# Shaping a nanobody against a Methanobrevibacter Mrr protein

The target was the Mrr restriction system protein from Methanobrevibacter, or possibly one domain of it: MVSDIIDYPSDNFFKLIIDLLVSMGYGGGRKQTQSNLKIMDNKTIFVEGIINEDILGLRKIYLKAIQSKDNISQDEIQDFMKKLNTCNAENGILITTSDFEINEFTKNNNIRLINGSELINLISEYGT

The starting nanobody, numbered sequentially rather than by an antibody scheme, was: EVQLVESGGGLVQAGGSLRLSCVASGIIVEDNIMAWYRQPPGNERDWVATIIADSTGYADSVKGRFTVSRDNAKNTLYLQMNSLEPEDTATYYCWDTDNEIWGQGTLVTVSS

Co-folded model of the target and the binder:
Amino acid sequence: MVSDIIDYPSDNFFKLIIDLLVSMGYGGGRKQTQSNLKIMDNKTIFVEGIINEDILGLRKIYLKAIQSKDNISQDEIQDFMKKLNTCNAENGILITTSDFEINEFTKNNNIRLINGSELINLISEYGT
Amino acid sequence: EVQLVESGGGLVQAGGSLRLSCVASGIIVEDNIMAWYRQPPGNERDWVATIIADSTGYADSVKGRFTVSRDNAKNTLYLQMNSLEPEDTATYYCWDTDNEIWGQGTLVTVSS
Repeated sequence: MVSDIIDYPSDNFFKLIIDLLVSMGYGGGRKQTQSNLKIMDNKTIFVEGIINEDILGLRKIYLKAIQSKDNISQDEIQDFMKKLNTCNAENGILITTSDFEINEFTKNNNIRLINGSELINLISEYGT
Repeated sequence: EVQLVESGGGLVQAGGSLRLSCVASGIIVEDNIMAWYRQPPGNERDWVATIIADSTGYADSVKGRFTVSRDNAKNTLYLQMNSLEPEDTATYYCWDTDNEIWGQGTLVTVSS
């Protein structure tokens, strides 16, 4: 359940995200994926970084995965998009254990927003 | 066979410092998600800190006071604990998140 992931010890949340990305074919391998992600530890705990789209590493993805009970605000989504525009990546993936406060201004072809329900579905499909 | 052996625990007065060590065998610490947990007397084990590659994260109760690090040449994980409070009294455990292996624990007692 989504609530179970929110309550994970944070090291288990990090492992879950890394394992999921690798199972989906991202990052160019587990060791590379681990080395490209940083733990961020402010008001909320999250991982963030630039990972390879695939094993070849020619294309990059800006990834952020947040362990939070609170929905991700429109301002936080905009900050993510601003950072994507300034980093060495073509596309972004923003993951939360909760949900997003989305409006029409958040539509963007370059990002994928994954809420807690979708995260659970991905975990089920890719066997992590 | 994976083994994690903690050391460095002991009795310390409030405001003091201790450095815990966790020597690993059967794994390469640098390649794994490694963590410190603690178990206060009569309570459950609580997450304290995690290190992944070059990045670290901390529980709110220890932020700014504790630092996790590692020495890759010695295959050893460290926890530097500063400004210790009586509430930090616990058995501290090294944890390999990937292999799900606990160390034996090292007792830290902080006296007021």

All structures and binding changes described here were computational predictions, not experimental observations.

## The binding loops and the target's helices

With A53V/T97Q, the binder was predicted to rank below the starting design, which remained the template, the best design so far and the basis for the next candidate. Binder Ala53 in CDR2 had only grazed target Gln34 and Ser35, and valine found no lasting partner. Binder Thr97 in CDR3 had hydrogen-bonded to target Asp11 and rested against both Asp11 and Lys15. The nanobody now docked differently, with Gln97 bonding to the backbone of target Asn36 and Ile50 and leaning on the latter. Losing the hold on Asp11 may have prompted the move, although either mutation could have contributed.

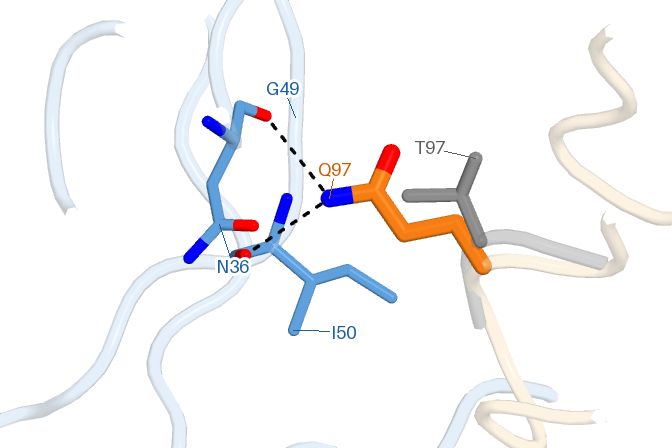
T97Q near target Asn36 and Ile50, with the old binder laid onto the new pose, the old side chain in gray, the new one in orange and target residues in blue. Throughout, dashed lines are the polar contacts of just the one model drawn; the discussion ignores those that don't recur across predictions.

Carrying I33Q/I52V, the modelled complex appeared far less stable than the template. Binder Ile33 in CDR1 had lain against target Lys15, and binder Ile52 in CDR2 against target Phe14, Gln34 and Ile39. The candidate could not be placed reliably, so its new contacts were unknown. Making one side chain polar and shortening the other plausibly removed too much nonpolar contact.

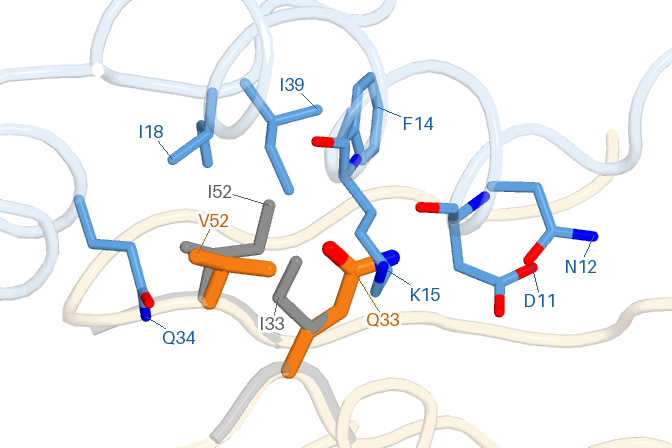
I33Q/I52V overlaid on the template's pose, near target Phe14, Lys15, Gln34 and Ile39.

In our computational screen, S55F/W95N was predicted to weaken binding greatly. Binder Ser55 in CDR2 had nestled against Lys38 and Ile39 on a target strand, hydrogen-bonding to the Ile39 backbone, while binder Trp95 in CDR3 had bonded to target Asp11. No dependable arrangement emerged afterward. Crowding by phenylalanine and a gap left by the missing tryptophan ring were both possible causes.

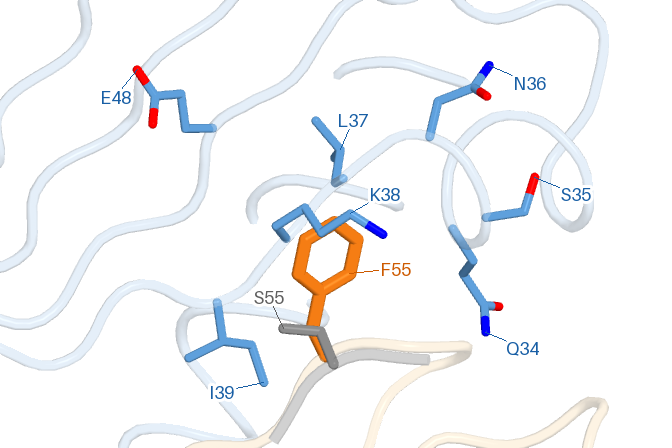
S55F overlaid on the template's pose, near target Leu37, Lys38 and Ile39.

With S55N/T56L, the binder was expected to rank far below the template. Binder Thr56 had merely brushed target Ile39, whereas its neighbor Ser55 had supplied the bond to that residue's backbone. The candidate had no convincing position on the target. Both mutations added bulk beside the strand, and this pair alone could not show which mattered.

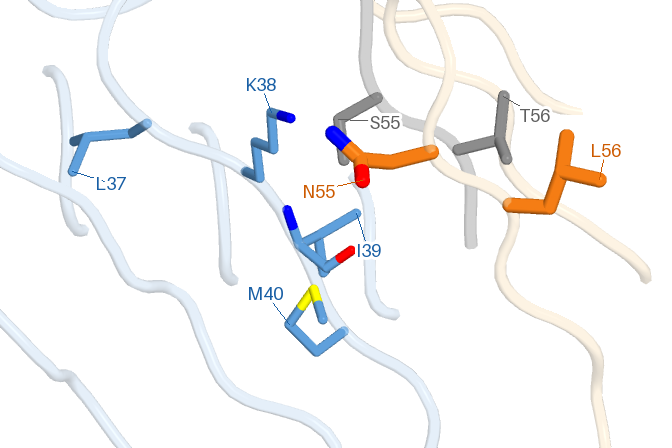
S55N/T56L beside target Lys38, Ile39 and Met40.

## Around target Arg30 and Asp11

Carrying D98E, the complex was computed to be much less stable than the template. Binder Asp98 in CDR3 had formed a salt bridge with target Arg30, but with glutamate the docking became uncertain. Since the mutation kept the charge and added just one methylene group, the position seemed to depend on reach and geometry as well as charge.

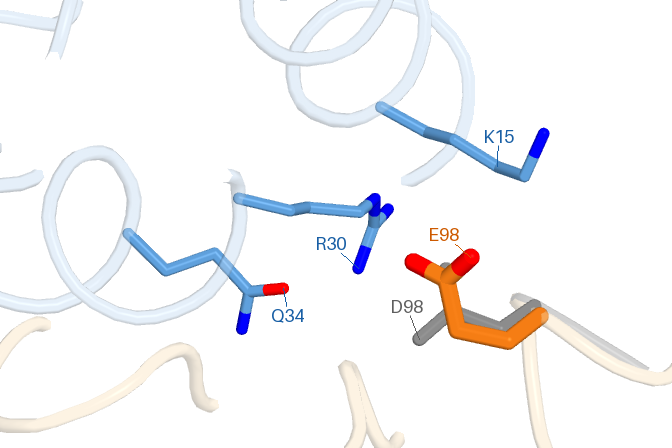
D98E overlaid on the template's pose, near target Lys15, Arg30 and Gln34.

The screen predicted that A35D would weaken binding sharply. The methyl group of binder Ala35 in CDR1 had sat against target Asp11, and the aspartate version yielded no trustworthy complex. The likely difficulty was a larger, negatively charged side chain pressed against another carboxylate.

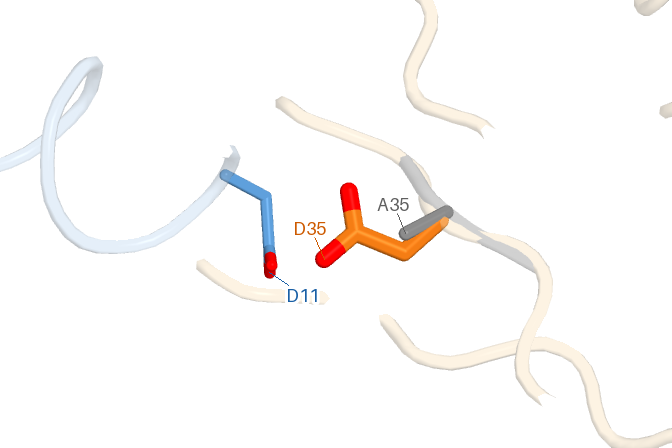
A35D overlaid on the template's pose, next to target Asp11.

With T97E, the binder's predicted rank fell far below the template's. The hydroxyl of binder Thr97 could donate a hydrogen bond to target Asp11, whereas a charged glutamate could not and might repel it. No reliable structure was available to check this, but the result suggested that the earlier glutamine had also displaced a useful residue.

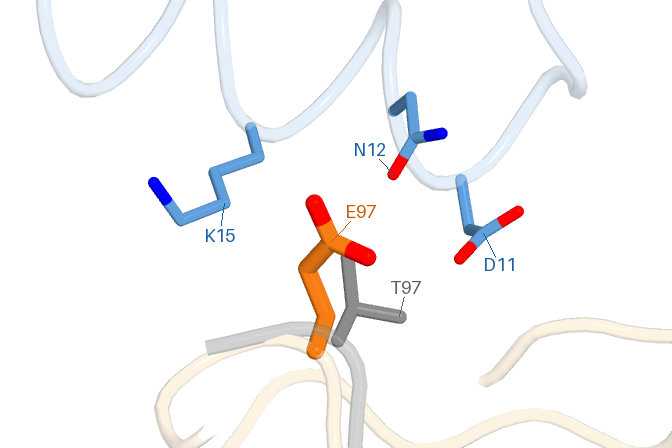
T97E overlaid on the template's pose, near target Asp11, Asn12 and Lys15.

## CDR2 and target Ile39

Carrying S55N alone, the modelled complex appeared far less stable than the template. The fit of binder Ser55 against target Lys38 and Ile39 gave way to an unresolved interface. This mutation was therefore enough to cause a large loss without T56L. Asparagine could still form hydrogen bonds, so, taken with the phenylalanine candidate, the result pointed toward a shortage of space.

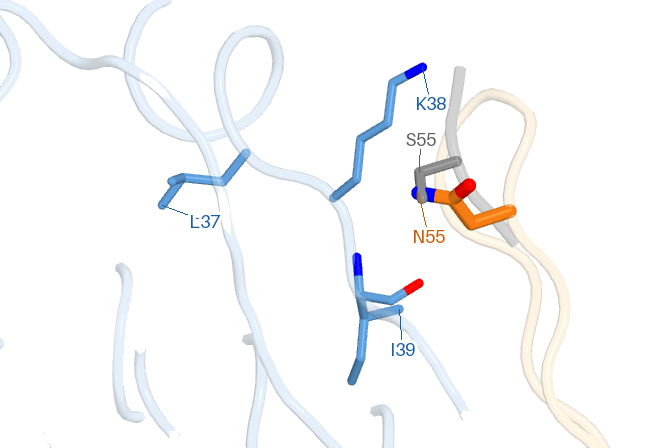
S55N beside target Leu37, Lys38 and Ile39.

In the screen, I52M/G57K was predicted to weaken binding severely. Binder Ile52 had touched target Phe14, Gln34 and Ile39, while binder Gly57 had skimmed target Ile39 and Asp41. Although lysine might in principle have paired with Asp41, no credible binding mode was found. The loss of either isoleucine's branched shape or glycine's compactness and backbone freedom could have been responsible.

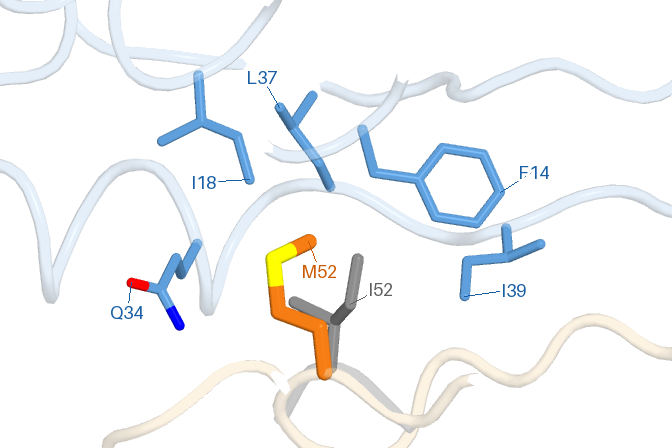
I52M overlaid on the template's pose, near target Phe14, Gln34 and Ile39.

## CDR3 and the helix bearing Asp11 and Lys15

With G57H/T97W, the binder was predicted to rank far below the template. Histidine put a ring where binder Gly57 had lightly met the target strand, and tryptophan replaced the small threonine bonded to target Asp11. The new contacts could not be established, though crowding at either site was plausible.

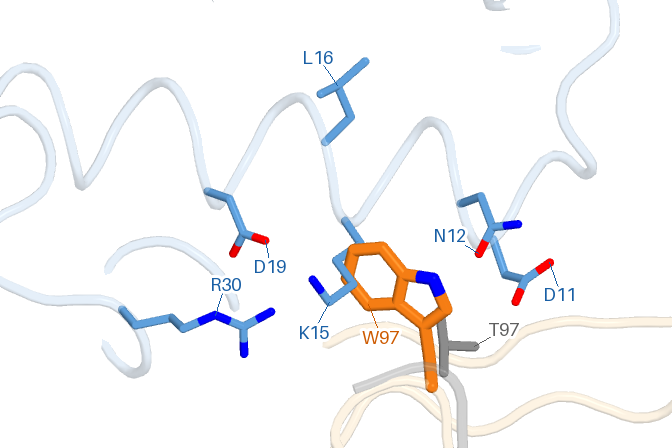
T97W overlaid on the template's pose, near target Asp11, Asn12 and Lys15.

Carrying I33Q/T97R, the complex appeared much less stable in the model. Binder Ile33 and Thr97 had both rested on target Lys15, and their replacements left the nanobody without a clear placement. Arginine may have brought unwelcome bulk and positive charge toward that lysine, but its effect could not be separated from the glutamine's.

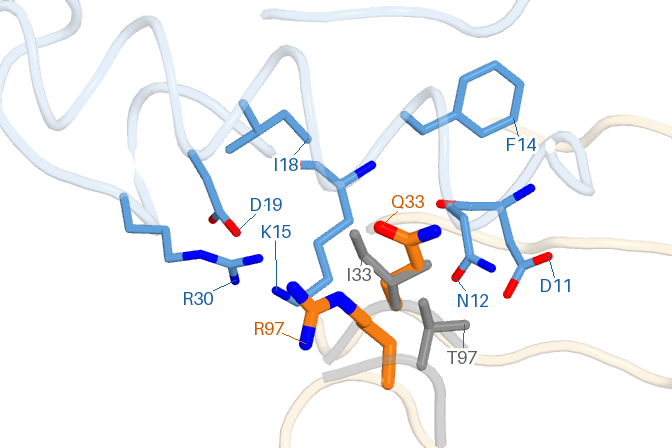
I33Q/T97R overlaid on the template's pose, near target Asp11, Phe14 and Lys15.

Our screen predicted much weaker binding for I33E/T97I. Glutamate at binder position 33 offered a charge complementary to target Lys15, and isoleucine kept threonine's branching, yet no well-defined complex resulted. The pair gave up both a nonpolar partner for the lysine's hydrocarbon stem and the hydroxyl directed at target Asp11, and either loss might have explained the outcome.

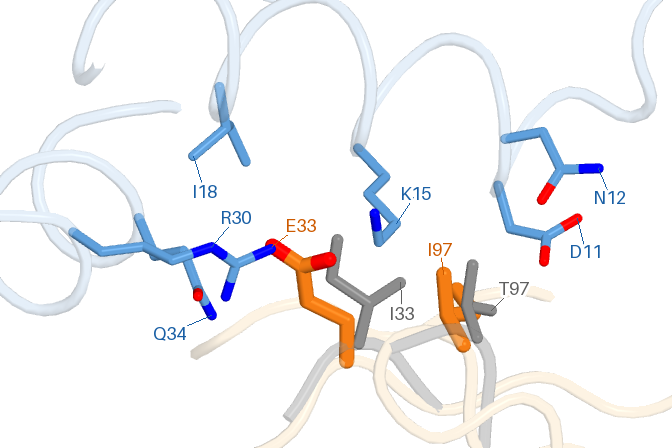
I33E/T97I overlaid on the template's pose, near target Asp11, Lys15 and Arg30.

With W95Y, the binder was predicted to rank above the template, and this candidate became the new template. Binder Trp95 had hydrogen-bonded to target Asp11, whereas Tyr95 made only glancing contact with it. The contacts thus did not explain the gain. A smaller aromatic ring may simply have fitted more comfortably, and the tryptophan's bond was apparently dispensable.

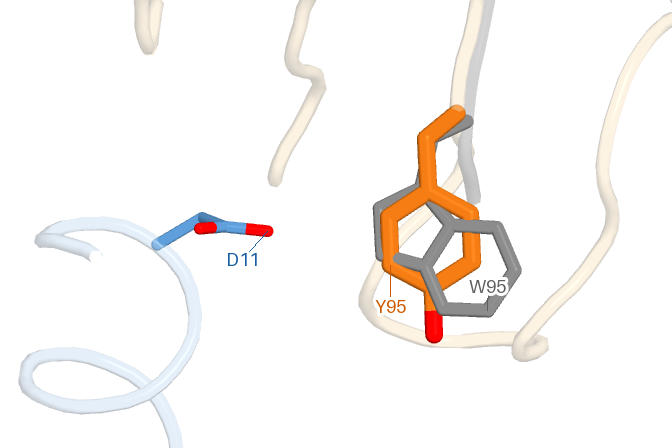
W95Y next to target Asp11.

## CDR2, CDR1 and the target strand

Carrying S55I/T56Y, the modelled complex appeared far less stable than the new template. Binder Ser55 had still bonded to the backbone of target Ile39, with binder Thr56 just reaching target Ile39 and Asp41. The bulkier pair could not be docked with any certainty, consistent with limited room at position 55, although tyrosine may have added to the difficulty.

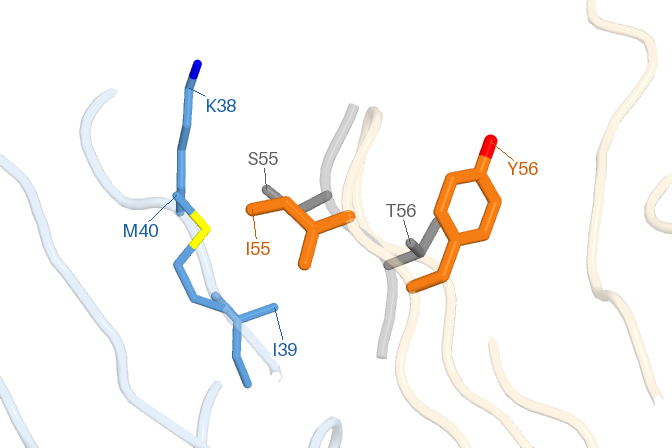
S55I/T56Y beside target Lys38, Ile39 and Met40.

In the screen, D31Y/T50M was predicted to leave binding about unchanged, and it was not carried forward. Binder Asp31, which had formed a salt bridge with target Lys31 in the starting design, bonded through its backbone to target Gln34 in this template, and Tyr31 did the same. Binder Thr50 had lain against target Ser10 and Asp11, hydrogen-bonding to Ser10 and to the Asp11 backbone. Met50 lost those bonds but kept the packing and extended it to target Ile39. Elsewhere, binder Ile52 lost touch with Ile39, and binder Tyr58 lost its backbone bond to target Asp41. The gains and losses may have roughly cancelled.

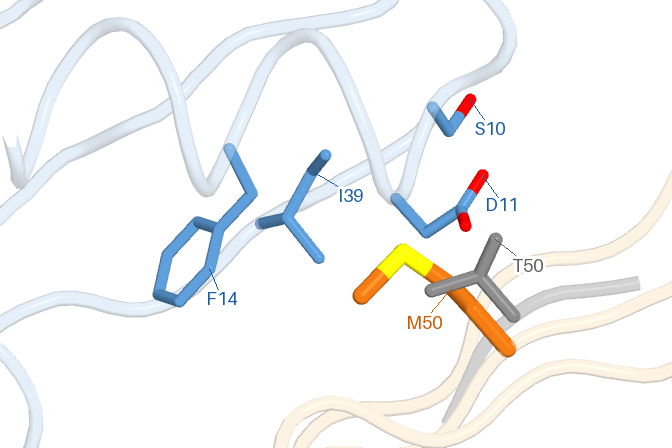
T50M among target Ser10, Asp11, Phe14 and Ile39.

With T56S/Y58S, the binder was expected to rank above the template, and both mutations joined W95Y in its successor. Binder Ser56 brushed target Ile39 and Asp41 as threonine had, and binder Ser58 kept the bond to Asp41, which came from its backbone and so did not require tyrosine. These unchanged contacts offered no explanation, though smaller side chains may have let CDR2 settle more easily along the strand.

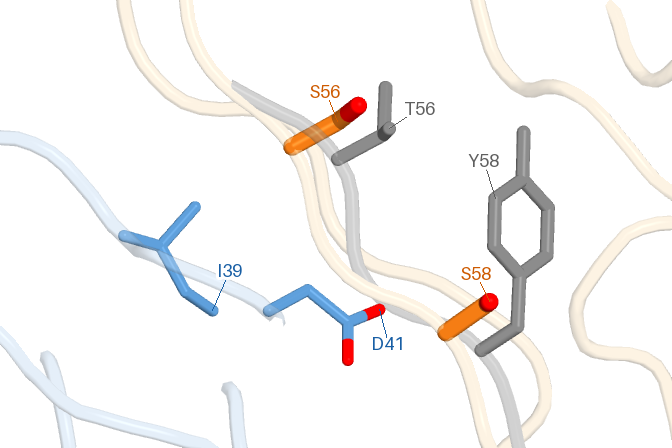
T56S/Y58S beside target Ile39 and Asp41.

Carrying I33M/S55G, the complex was computed to be more stable than the template, and both mutations were kept. Binder Ile33 had rested on target Asp11 and Lys15, and the longer Met33 reached Phe14 as well. Binder Gly55 only grazed target Ile39, giving up serine's packing and hydrogen bond, but neighboring Asp54 now lay against target Lys38 and formed a backbone-to-backbone bond with Ile39. Meanwhile, binder Asp31 lost its bond to target Gln34, binder Ile52 left target Phe14, and binder Thr97 left target Asn12. Methionine's reach and glycine's flexibility may both have helped, but neither was tested alone.

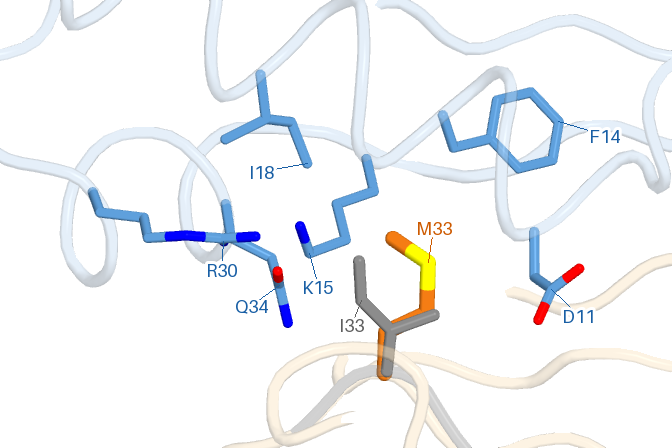
I33M among target Asp11, Phe14 and Lys15.

## The interface as a whole

The best design carried I33M/S55G/T56S/Y58S/W95Y and was predicted to rank far above the start, with a confidently modelled interface. Its sequence was: EVQLVESGGGLVQAGGSLRLSCVASGIIVEDNMMAWYRQPPGNERDWVATIIADGSGSADSVKGRFTVSRDNAKNTLYLQMNSLEPEDTATYYCYDTDNEIWGQGTLVTVSS

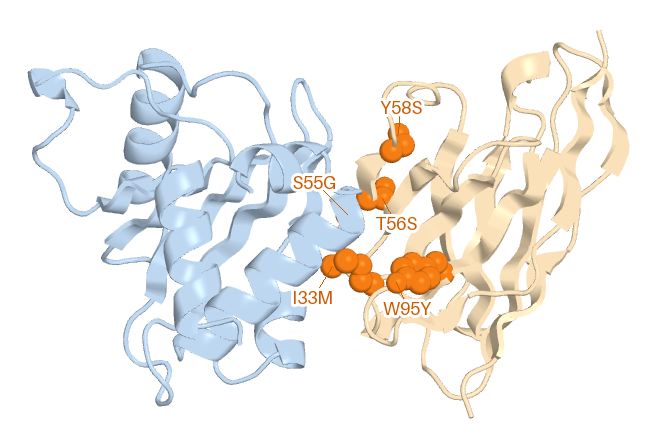
The whole final complex, with the target in pale blue, the binder in pale orange and side chains that differ from the start as orange spheres.

The predictions favored a binder that surrounded target Asp11, with hydrogen bonds from framework Tyr37 and CDR3 Thr97 and close packing from Met33, Ala35, Trp47 and Thr50. The aromatic Trp47 also covered target Pro9, Ser10 and Ile45. Nonpolar side chains suited binder position 33, against target Phe14 and Lys15, and position 52, against target Ile39, while tyrosine was preferred to tryptophan at 95. Salt bridges joined binder Asp98 to target Arg30 and binder Lys63 to target Asp41. Tyr37, Trp47 and Lys63 were never varied, so their importance rested on modelled contacts alone.

Along the target strand, the predictions favored small side chains at binder positions 55, 56 and 58, with backbone hydrogen bonds from 54 and 58. They most clearly disfavored acidic residues at 35 or 97, a longer acid at 98, and asparagine at 55. Other bulky residues at 55 to 57 or at 97, polar residues at 33 and replacements for Ile52 also looked best avoided, although that evidence came only from paired mutations.